A leucine on one of the target's helices lies in the middle of this binding site, with asparagines beside it, aromatic residues to one side and glutamates to the other. The target is a DUF3841 domain-containing protein from Paenibacillus vulneris, possibly a single domain of it, and the binder is an 84-residue minibinder. Every structure and every change in binding described here comes from computation, not experiment.

Target sequence: MIIIRYWTIQTVEAWNEFSSLGYLIGSSVYAGFKNEYHWMMDQMKKRLVNYSGEYPIWVSLQEFNSLDVSGYVTGKQYVKLELEIDNQDVLVSNFSKWNECVLNNLCFFDSEQEEYIYQFAEDEGLDKEDFKKLTWERIFDPSRFGNSVLQGTTGKVDTDKVKNVEYFVAR

Starting binder: MSFRVKELAETAERQATDLLRRYERNGGKLSDHSLELLQSSAKVFASLENEGRITPEQREVYERAKEVLEAAGKYDVEAYNGLI

Predicted complex (target, then binder):
Amino acid sequence: MIIIRYWTIQTVEAWNEFSSLGYLIGSSVYAGFKNEYHWMMDQMKKRLVNYSGEYPIWVSLQEFNSLDVSGYVTGKQYVKLELEIDNQDVLVSNFSKWNECVLNNLCFFDSEQEEYIYQFAEDEGLDKEDFKKLTWERIFDPSRFGNSVLQGTTGKVDTDKVKNVEYFVAR
Amino acid sequence: MSFRVKELAETAERQATDLLRRYERNGGKLSDHSLELLQSSAKVFASLENEGRITPEQREVYERAKEVLEAAGKYDVEAYNGLI
Repeated sequence: MIIIRYWTIQTVEAWNEFSSLGYLIGSSVYAGFKNEYHWMMDQMKKRLVNYSGEYPIWVSLQEFNSLDVSGYVTGKQYVKLELEIDNQDVLVSNFSKWNECVLNNLCFFDSEQEEYIYQFAEDEGLDKEDFKKLTWERIFDPSRFGNSVLQGTTGKVDTDKVKNVEYFVAR
Repeated sequence: MSFRVKELAETAERQATDLLRRYERNGGKLSDHSLELLQSSAKVFASLENEGRITPEQREVYERAKEVLEAAGKYDVEAYNGLI
């Protein structure tokens, strides 16, 4: 059991709600990628000791290097939360490869390789969905992290785990 | 709220741009798999638009992607209702 620091950014509105509830919890409002989120949640269920099936709270393993404010609504106020979480409650993945999962790519293949593999699967009557999800599981493999930015997913986080709250206005 | 939106958006933009270029080279055709990937990128742009975070460049790519998906019978506005 190792307590580690993680960071997450939330809207002020969400943080106010979490403060009132006493815990942070993920929202199904991001349902545009529901299948991919449910796949991640299935992986969390398989790999995390204490996960109860909540929608994920997404965390960074580094303060702000992957959360540049350039991707937020200019002029809107946000909070950066510093969290202390047992590392066995956080599922670490390759940030950029998770983006490939959201875009329904085969992970760790270039676009020409992917097209060839899918054409082969169609020609042979093979189940491309099973193969795709096997490639997705590699996003958790530490030997494949290299210099990639890492992210984490966790379930419900009690607000007493919040060790710092920093408000900022997105530029 | 996802803190990864910028990188996802850039990746979706590159993928959609590449697929649209391929569509033009192939005389207005994409494989079924490539159409699925284009649809996945379009979902990212729709989410950015819903949040007011879509750039002019991304909107141009999004409008072109919608045209291709509509022509293929794959465009579904309801499938794009969501936040990243």

The binder meets the target with two helices and nearby loops. The central leucine is the target's L103. Each variant is built on the running best and compared with it, and all substitutions are in the binder.

The first variant combines L37V and S40D in helix 2. L37 rests against target N105, while S40 lies on target L103 and hydrogen-bonds to its backbone. Predicted affinity falls sharply. V37 still reaches N105, but D40 loses the hydrogen bond. Aspartate cannot donate a bond as serine does, and its charge probably sits poorly beside a leucine, though the shorter valine may share the blame.

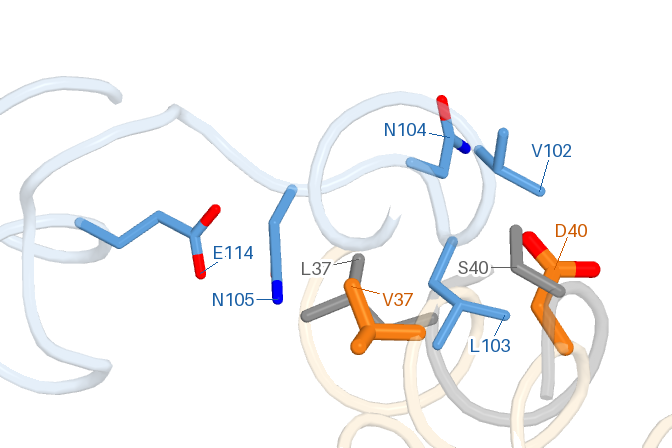
L37V and S40D near target L103, N104 and N105, with old side chains in gray, new ones in orange and target residues in blue. In every panel, a dashed line is a polar contact in that particular model; the description keeps to bonds found in a majority of the models.

R4Y changes a loop residue lying against target F95, and S34A removes a helix 2 hydroxyl bonded to target E115. The pair is expected to hurt. Y4 keeps F95 and adds target V149, whereas A34 has no lasting contact. The extra nonpolar contact may not make up for a lost bond to the glutamate.

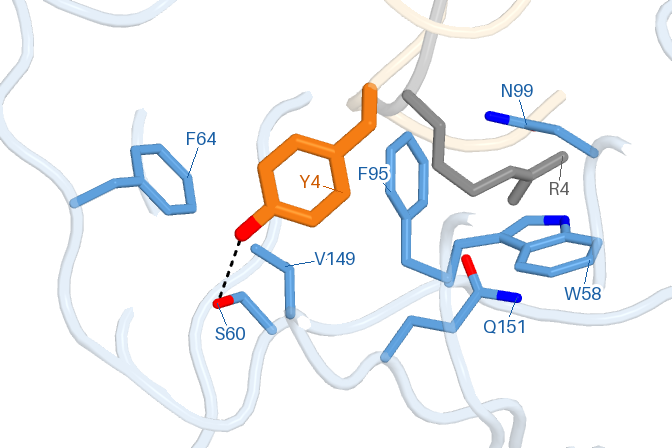
R4Y with target W58, F95 and V149.

Q15L replaces a helix 1 glutamine that hydrogen-bonds to target N105, and L83I alters a tail residue that grazes target Y30. Predicted binding is reduced. L15 settles against target L103 but cannot bond to N105, I83 only brushes target G32, and binder H33 lets go of target E114. Position 15 seems to need a polar group.

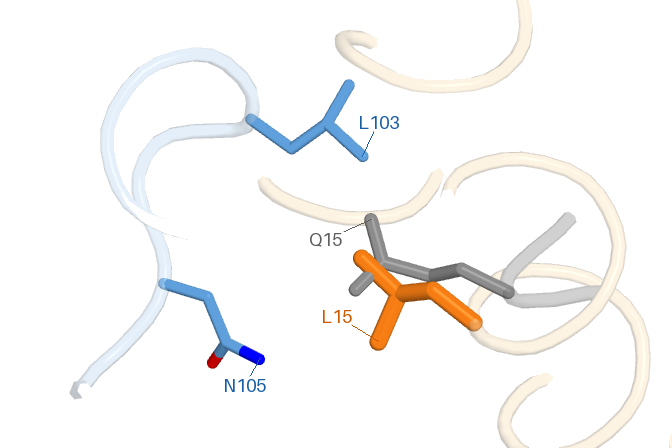
Q15L with target L103 and N105.

E7N and L8V shorten neighbors in helix 1, where E7 contacts target F95 and S96, and L8 contacts target N99, V102 and L103. This is expected to hurt badly. V8 keeps the same partners, and N7 gives up S96 while its backbone bonds to N99. The binder shifts, however, and its L37 and K43 come away from target N105 and F33. The shorter side chains may seat helix 1 differently, at a cost to helix 2.

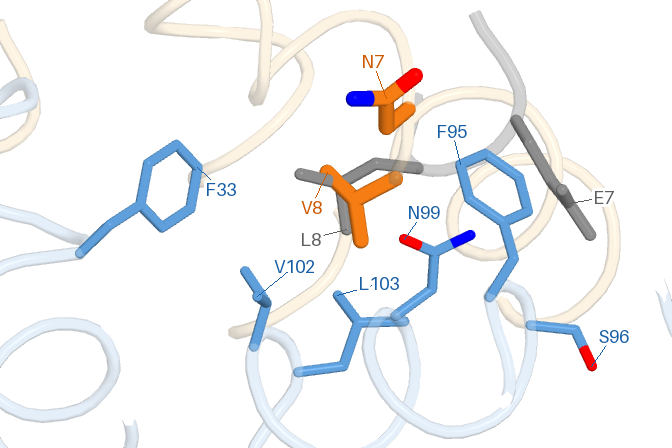
L8V and E7N with target F95, N99, V102 and L103.

L37G strips away the side chain that meets target N105, and K43D replaces a helix 2 lysine that lies along target F33 and bonds to the backbone of target G32. Predicted affinity drops steeply. The binder moves, leaving G37 scarcely in reach of target L103 and D43 scarcely in reach of G32. Both positions lose their hold, and glycine may also weaken the helix.

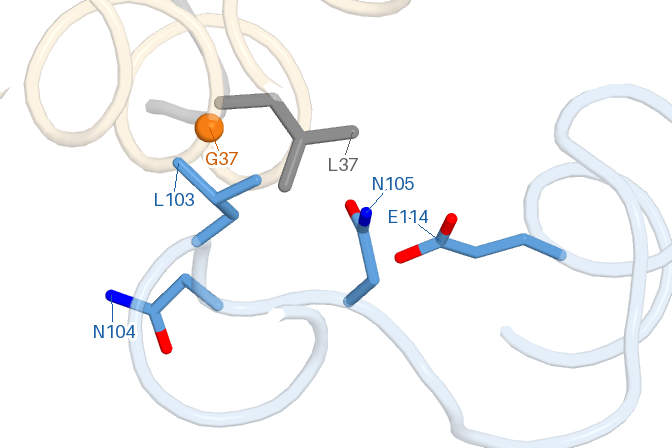
L37G with target L103, N104 and N105.

E7Y puts a ring where the glutamate touches target F95 and S96, and E36Q neutralizes a helix 2 residue with no regular partner. Predicted binding is essentially unchanged. Y7 adds target N99 and Q36 stays free. Binder Y80 takes over from K43 against target F33, so gains and losses may cancel.

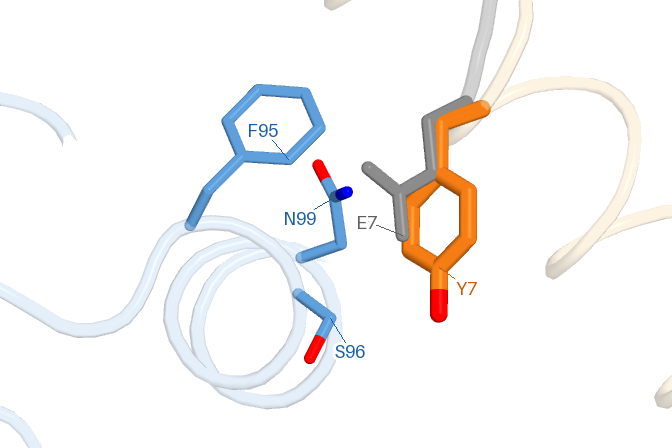
E7Y with target F95, S96 and N99.

Next come R4M, at the arginine against target F95, and H33K, at a helix 2 histidine that bonds to target E114 and leans on target Y118. Predicted binding is greatly reduced. The complex cannot be modelled reliably, so there are no new contacts to read. Lysine might seem suited to a glutamate, but it lacks histidine's ring, and either substitution could be responsible.

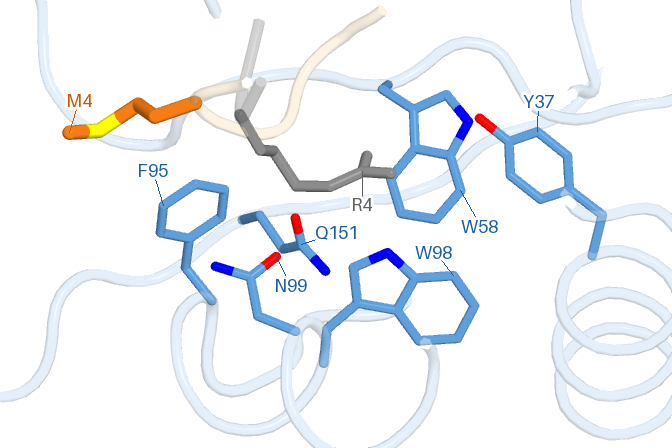
R4M with target W58, F95 and W98.

K6R and A12V both lie in helix 1, with K6 skimming target S70 and G71, and A12 sitting against target L103. Predicted affinity falls. R6 stays peripheral and V12 still meets L103, but binder L8 loses target V102 and L103, and binder S40 loses its backbone bond. The branched valine plausibly holds its neighbors away from the central leucine.

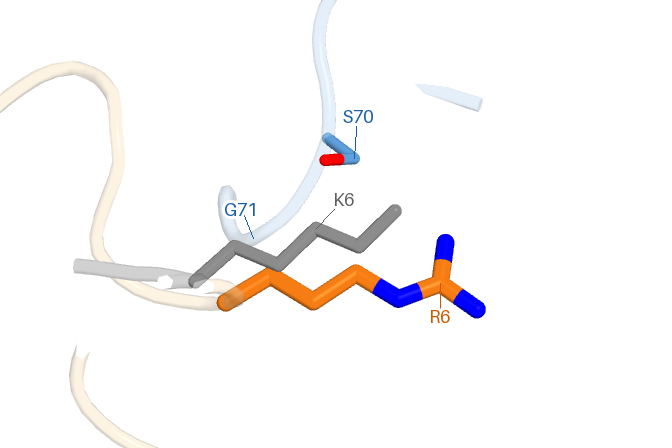
K6R with target S70 and G71.

M1L and F3I alter the N-terminal loop, where M1 lightly touches target I9, Q10, Y30 and Y72, and F3 lightly touches target W58, V59, S60 and Y72. These are expected to make little difference. Neither new residue keeps a consistent contact, which suggests that the original ones contribute little.

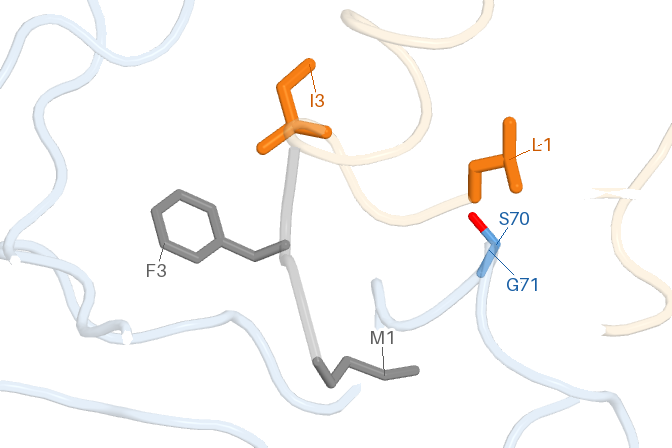
F3I and M1L near target S70 and G71, with the old binder laid onto the new pose.

K43I changes the lysine at target G32 and F33, and R53Q changes a loop arginine that bonds to the backbone of target G71 and rests on target Y72. A large loss of affinity is predicted. I43 only grazes F33, and Q53 is out of contact. Long, positive side chains are well suited to reaching backbone carbonyls, and losing both likely loosens this side of the interface.

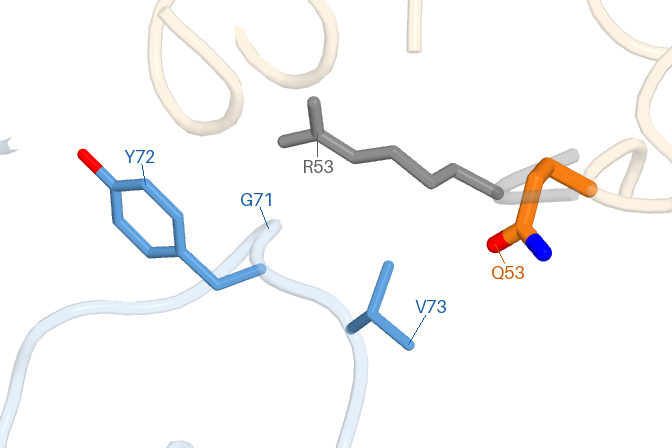
R53Q with target G71, Y72 and V73.

M1E adds a charge at the loosely held N-terminus, and S40N enlarges the serine bonded to the backbone of target L103. Predicted binding is reduced. E1 gains a hydrogen bond to target Y37 and N40 keeps the backbone bond, but binder L37 parts from target N105. The bulkier asparagine may push its neighbor off, although the contacts give no firm explanation.

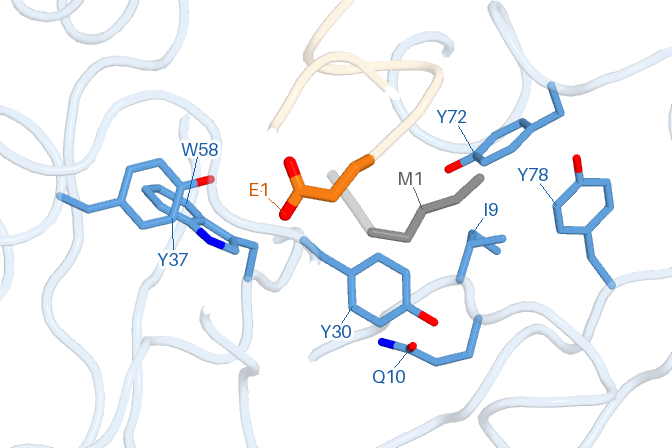
M1E with target Y30, Y37 and Y72.

L37A and K43E return to the leucine against target N105 and the lysine at target G32 and F33. Predicted affinity falls a long way. A37 makes only glancing contact and E43 none that persists, while binder H33 and S40 lose their hydrogen bonds too. A short side chain at 37 and an acid at 43 apparently leave helix 2 poorly anchored.

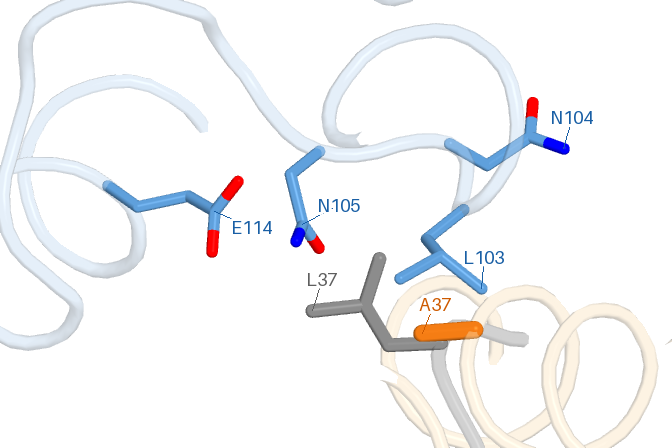
L37A with target L103, N104 and N105.

F3L changes the loop residue skirting target W58, V59, S60 and Y72, and L37Q puts an amide where the leucine meets target N105. Predicted binding is improved, and this variant becomes the running best, with both substitutions carried forward. L3 only brushes target S70 and F95. Q37 lies against target N104 and hydrogen-bonds to its backbone, as well as to target N105 and E114, while binder S31 and H33 give up their bonds to target E115 and E114, respectively. Glutamine is the likelier source of the gain, since it has the reach that valine, alanine and glycine lack and can also pair with these polar groups.

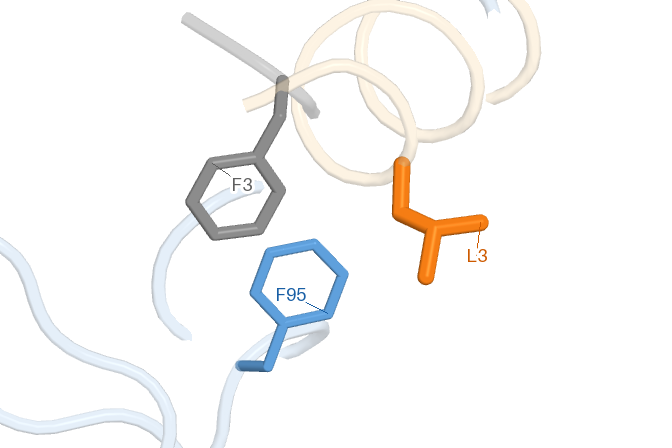
F3L with target F95, with the old binder laid onto the new pose.

Q15N shortens a residue now bonded to target N105 and the backbone of target L103. S34R replaces a serine that now only grazes target E115. Predicted affinity rises, so both substitutions join the running best. N15 keeps the bond to N105, and R34 forms salt bridges with target E114 and E115. Binder E36 also pairs with target K132, and binder R22 bonds to target S111. A positive charge between the glutamates is the most plausible reason, though neither substitution is tested alone.

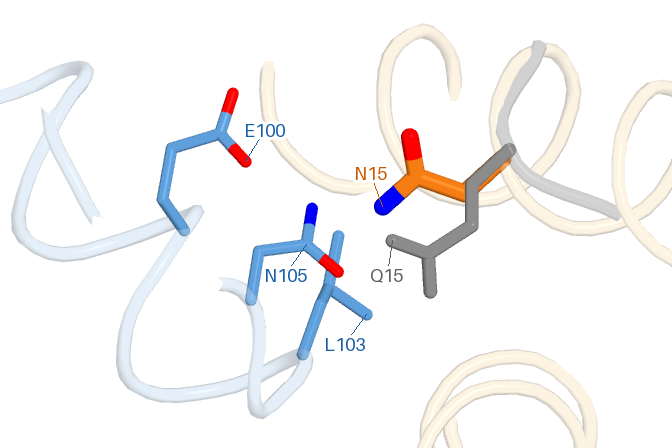
Q15N with target E100, L103 and N105.

In this running best, S40 touches target L103 and bonds to target N104, and L83 lies against target G32 and F33. Together, S40T and L83M are expected to hurt. T40 keeps both contacts and adds F33, but M83 only skims target Y30 and G32, and the binder shifts. Even an extra methyl at 40 may crowd the site, or the looser tail may be the cause.

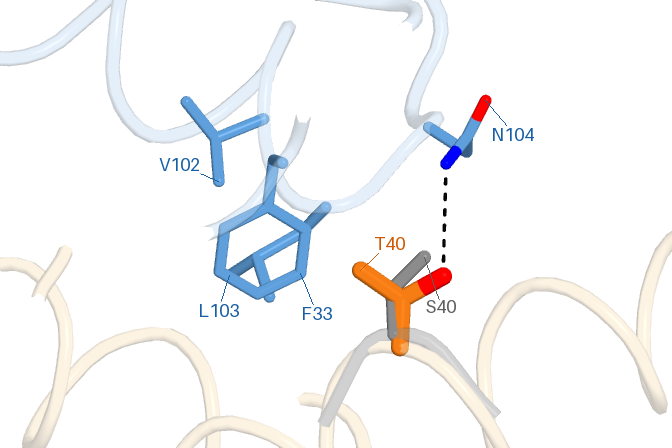
S40T with target F33, L103 and N104.

S2V changes a loop residue at the fringe of target W58, F95 and Q151, and L8H changes the leucine against target N99 and L103. Predicted binding is reduced. V2 makes no stable contact, and H8 bonds to N99 and meets target V102 but leaves L103 as the binder moves. As with valine earlier, the replacement at 8 probably fits this largely nonpolar patch less well than leucine does.

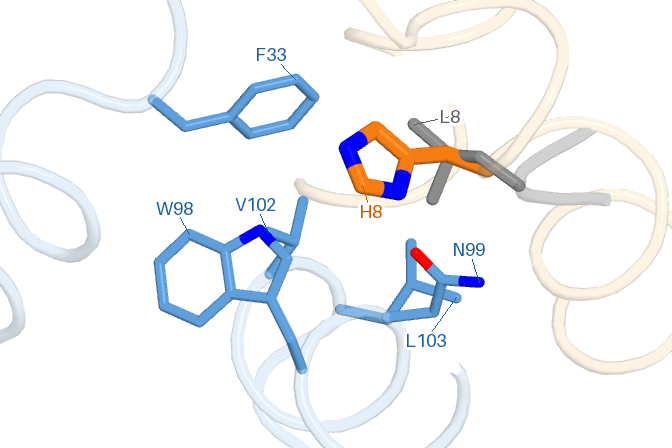
L8H with target N99, V102 and L103.

L83F and I84V alter the tail, where L83 contacts target G32 and F33, and I84 now has no regular partner. Predicted affinity stays about level. Both new residues merely brush target Y30, with V84 also near target Y37. The binder shifts, bringing its S2 to target Y72 and its R4 to target W58 and Q151, which may offset the loss at the tail.

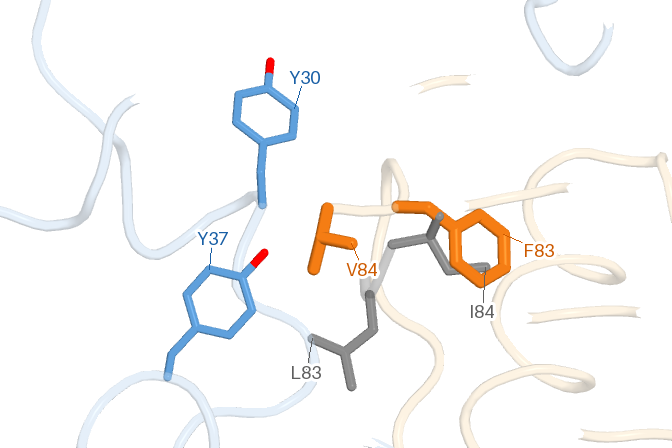
L83F and I84V near target Y30 and Y37, with the old binder laid onto the new pose.

L3R replaces a leucine that now rests on target Y72, and S40W puts a large ring in place of the serine at target L103 and N104. Predicted binding is much reduced. R3 just reaches target S70, while W40 presses on target E36, L103 and N104 without the serine's hydrogen bond. The binder is displaced, and its N15 loses the bond to target N105. Tryptophan is probably too large here, although L3R may contribute.

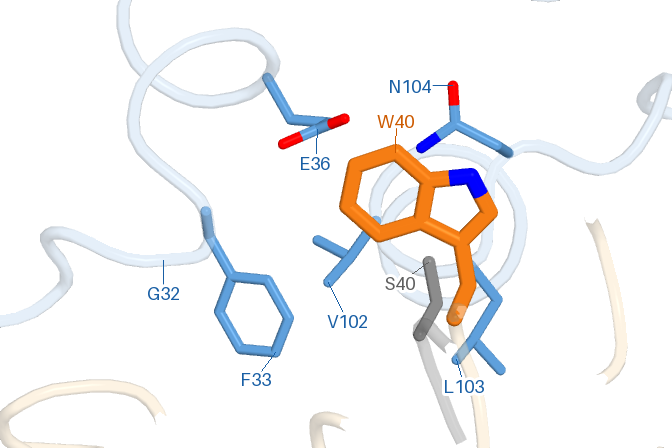
S40W with target F33, E36, L103 and N104.

The best design overall carries F3L, Q15N, S34R and L37Q. It is predicted to bind better than the starting design, and its interface is modelled with confidence.

Final binder: MSLRVKELAETAERNATDLLRRYERNGGKLSDHRLEQLQSSAKVFASLENEGRITPEQREVYERAKEVLEAAGKYDVEAYNGLI

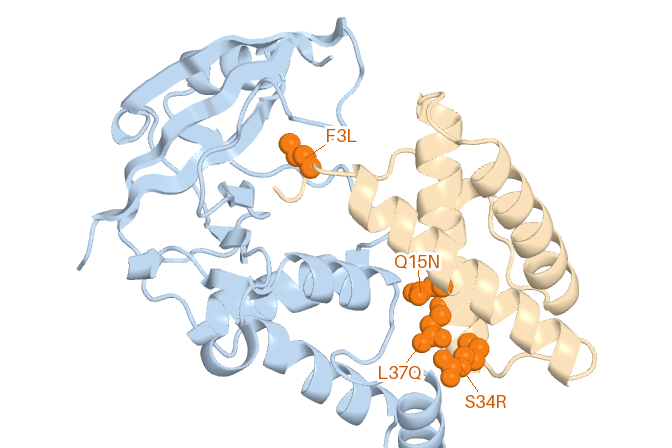
The whole final complex, with the target in pale blue, the binder in pale orange and the side chains that differ from the start as orange spheres.

The predictions favor a close fit around target L103, supplied by binder L8, T11, A12 and S40, with leucine at 8 and small residues at 12 and 40. Beside that core they favor hydrogen-bonding amides: glutamine at binder position 37 for target N104, N105 and E114, and asparagine or glutamine at 15 for N105. Target E114 and E115 are well matched by binder arginines at 22 and 34, with H33 kept against target Y118. On the other side, binder K43 and R53 provide long, positive side chains that reach the backbone of target G32 and G71, and binder R4 lies against target F95. Binder positions 1, 3, 7, 83 and 84 tolerate some substitutions.

The predictions argue against short side chains at binder position 37, added bulk or charge at 40, an acid or isoleucine at 43, and the loss of polar groups at 15 or 34. Because the substitutions come in pairs, these preferences are inferences, and they are firmest where several variants agree.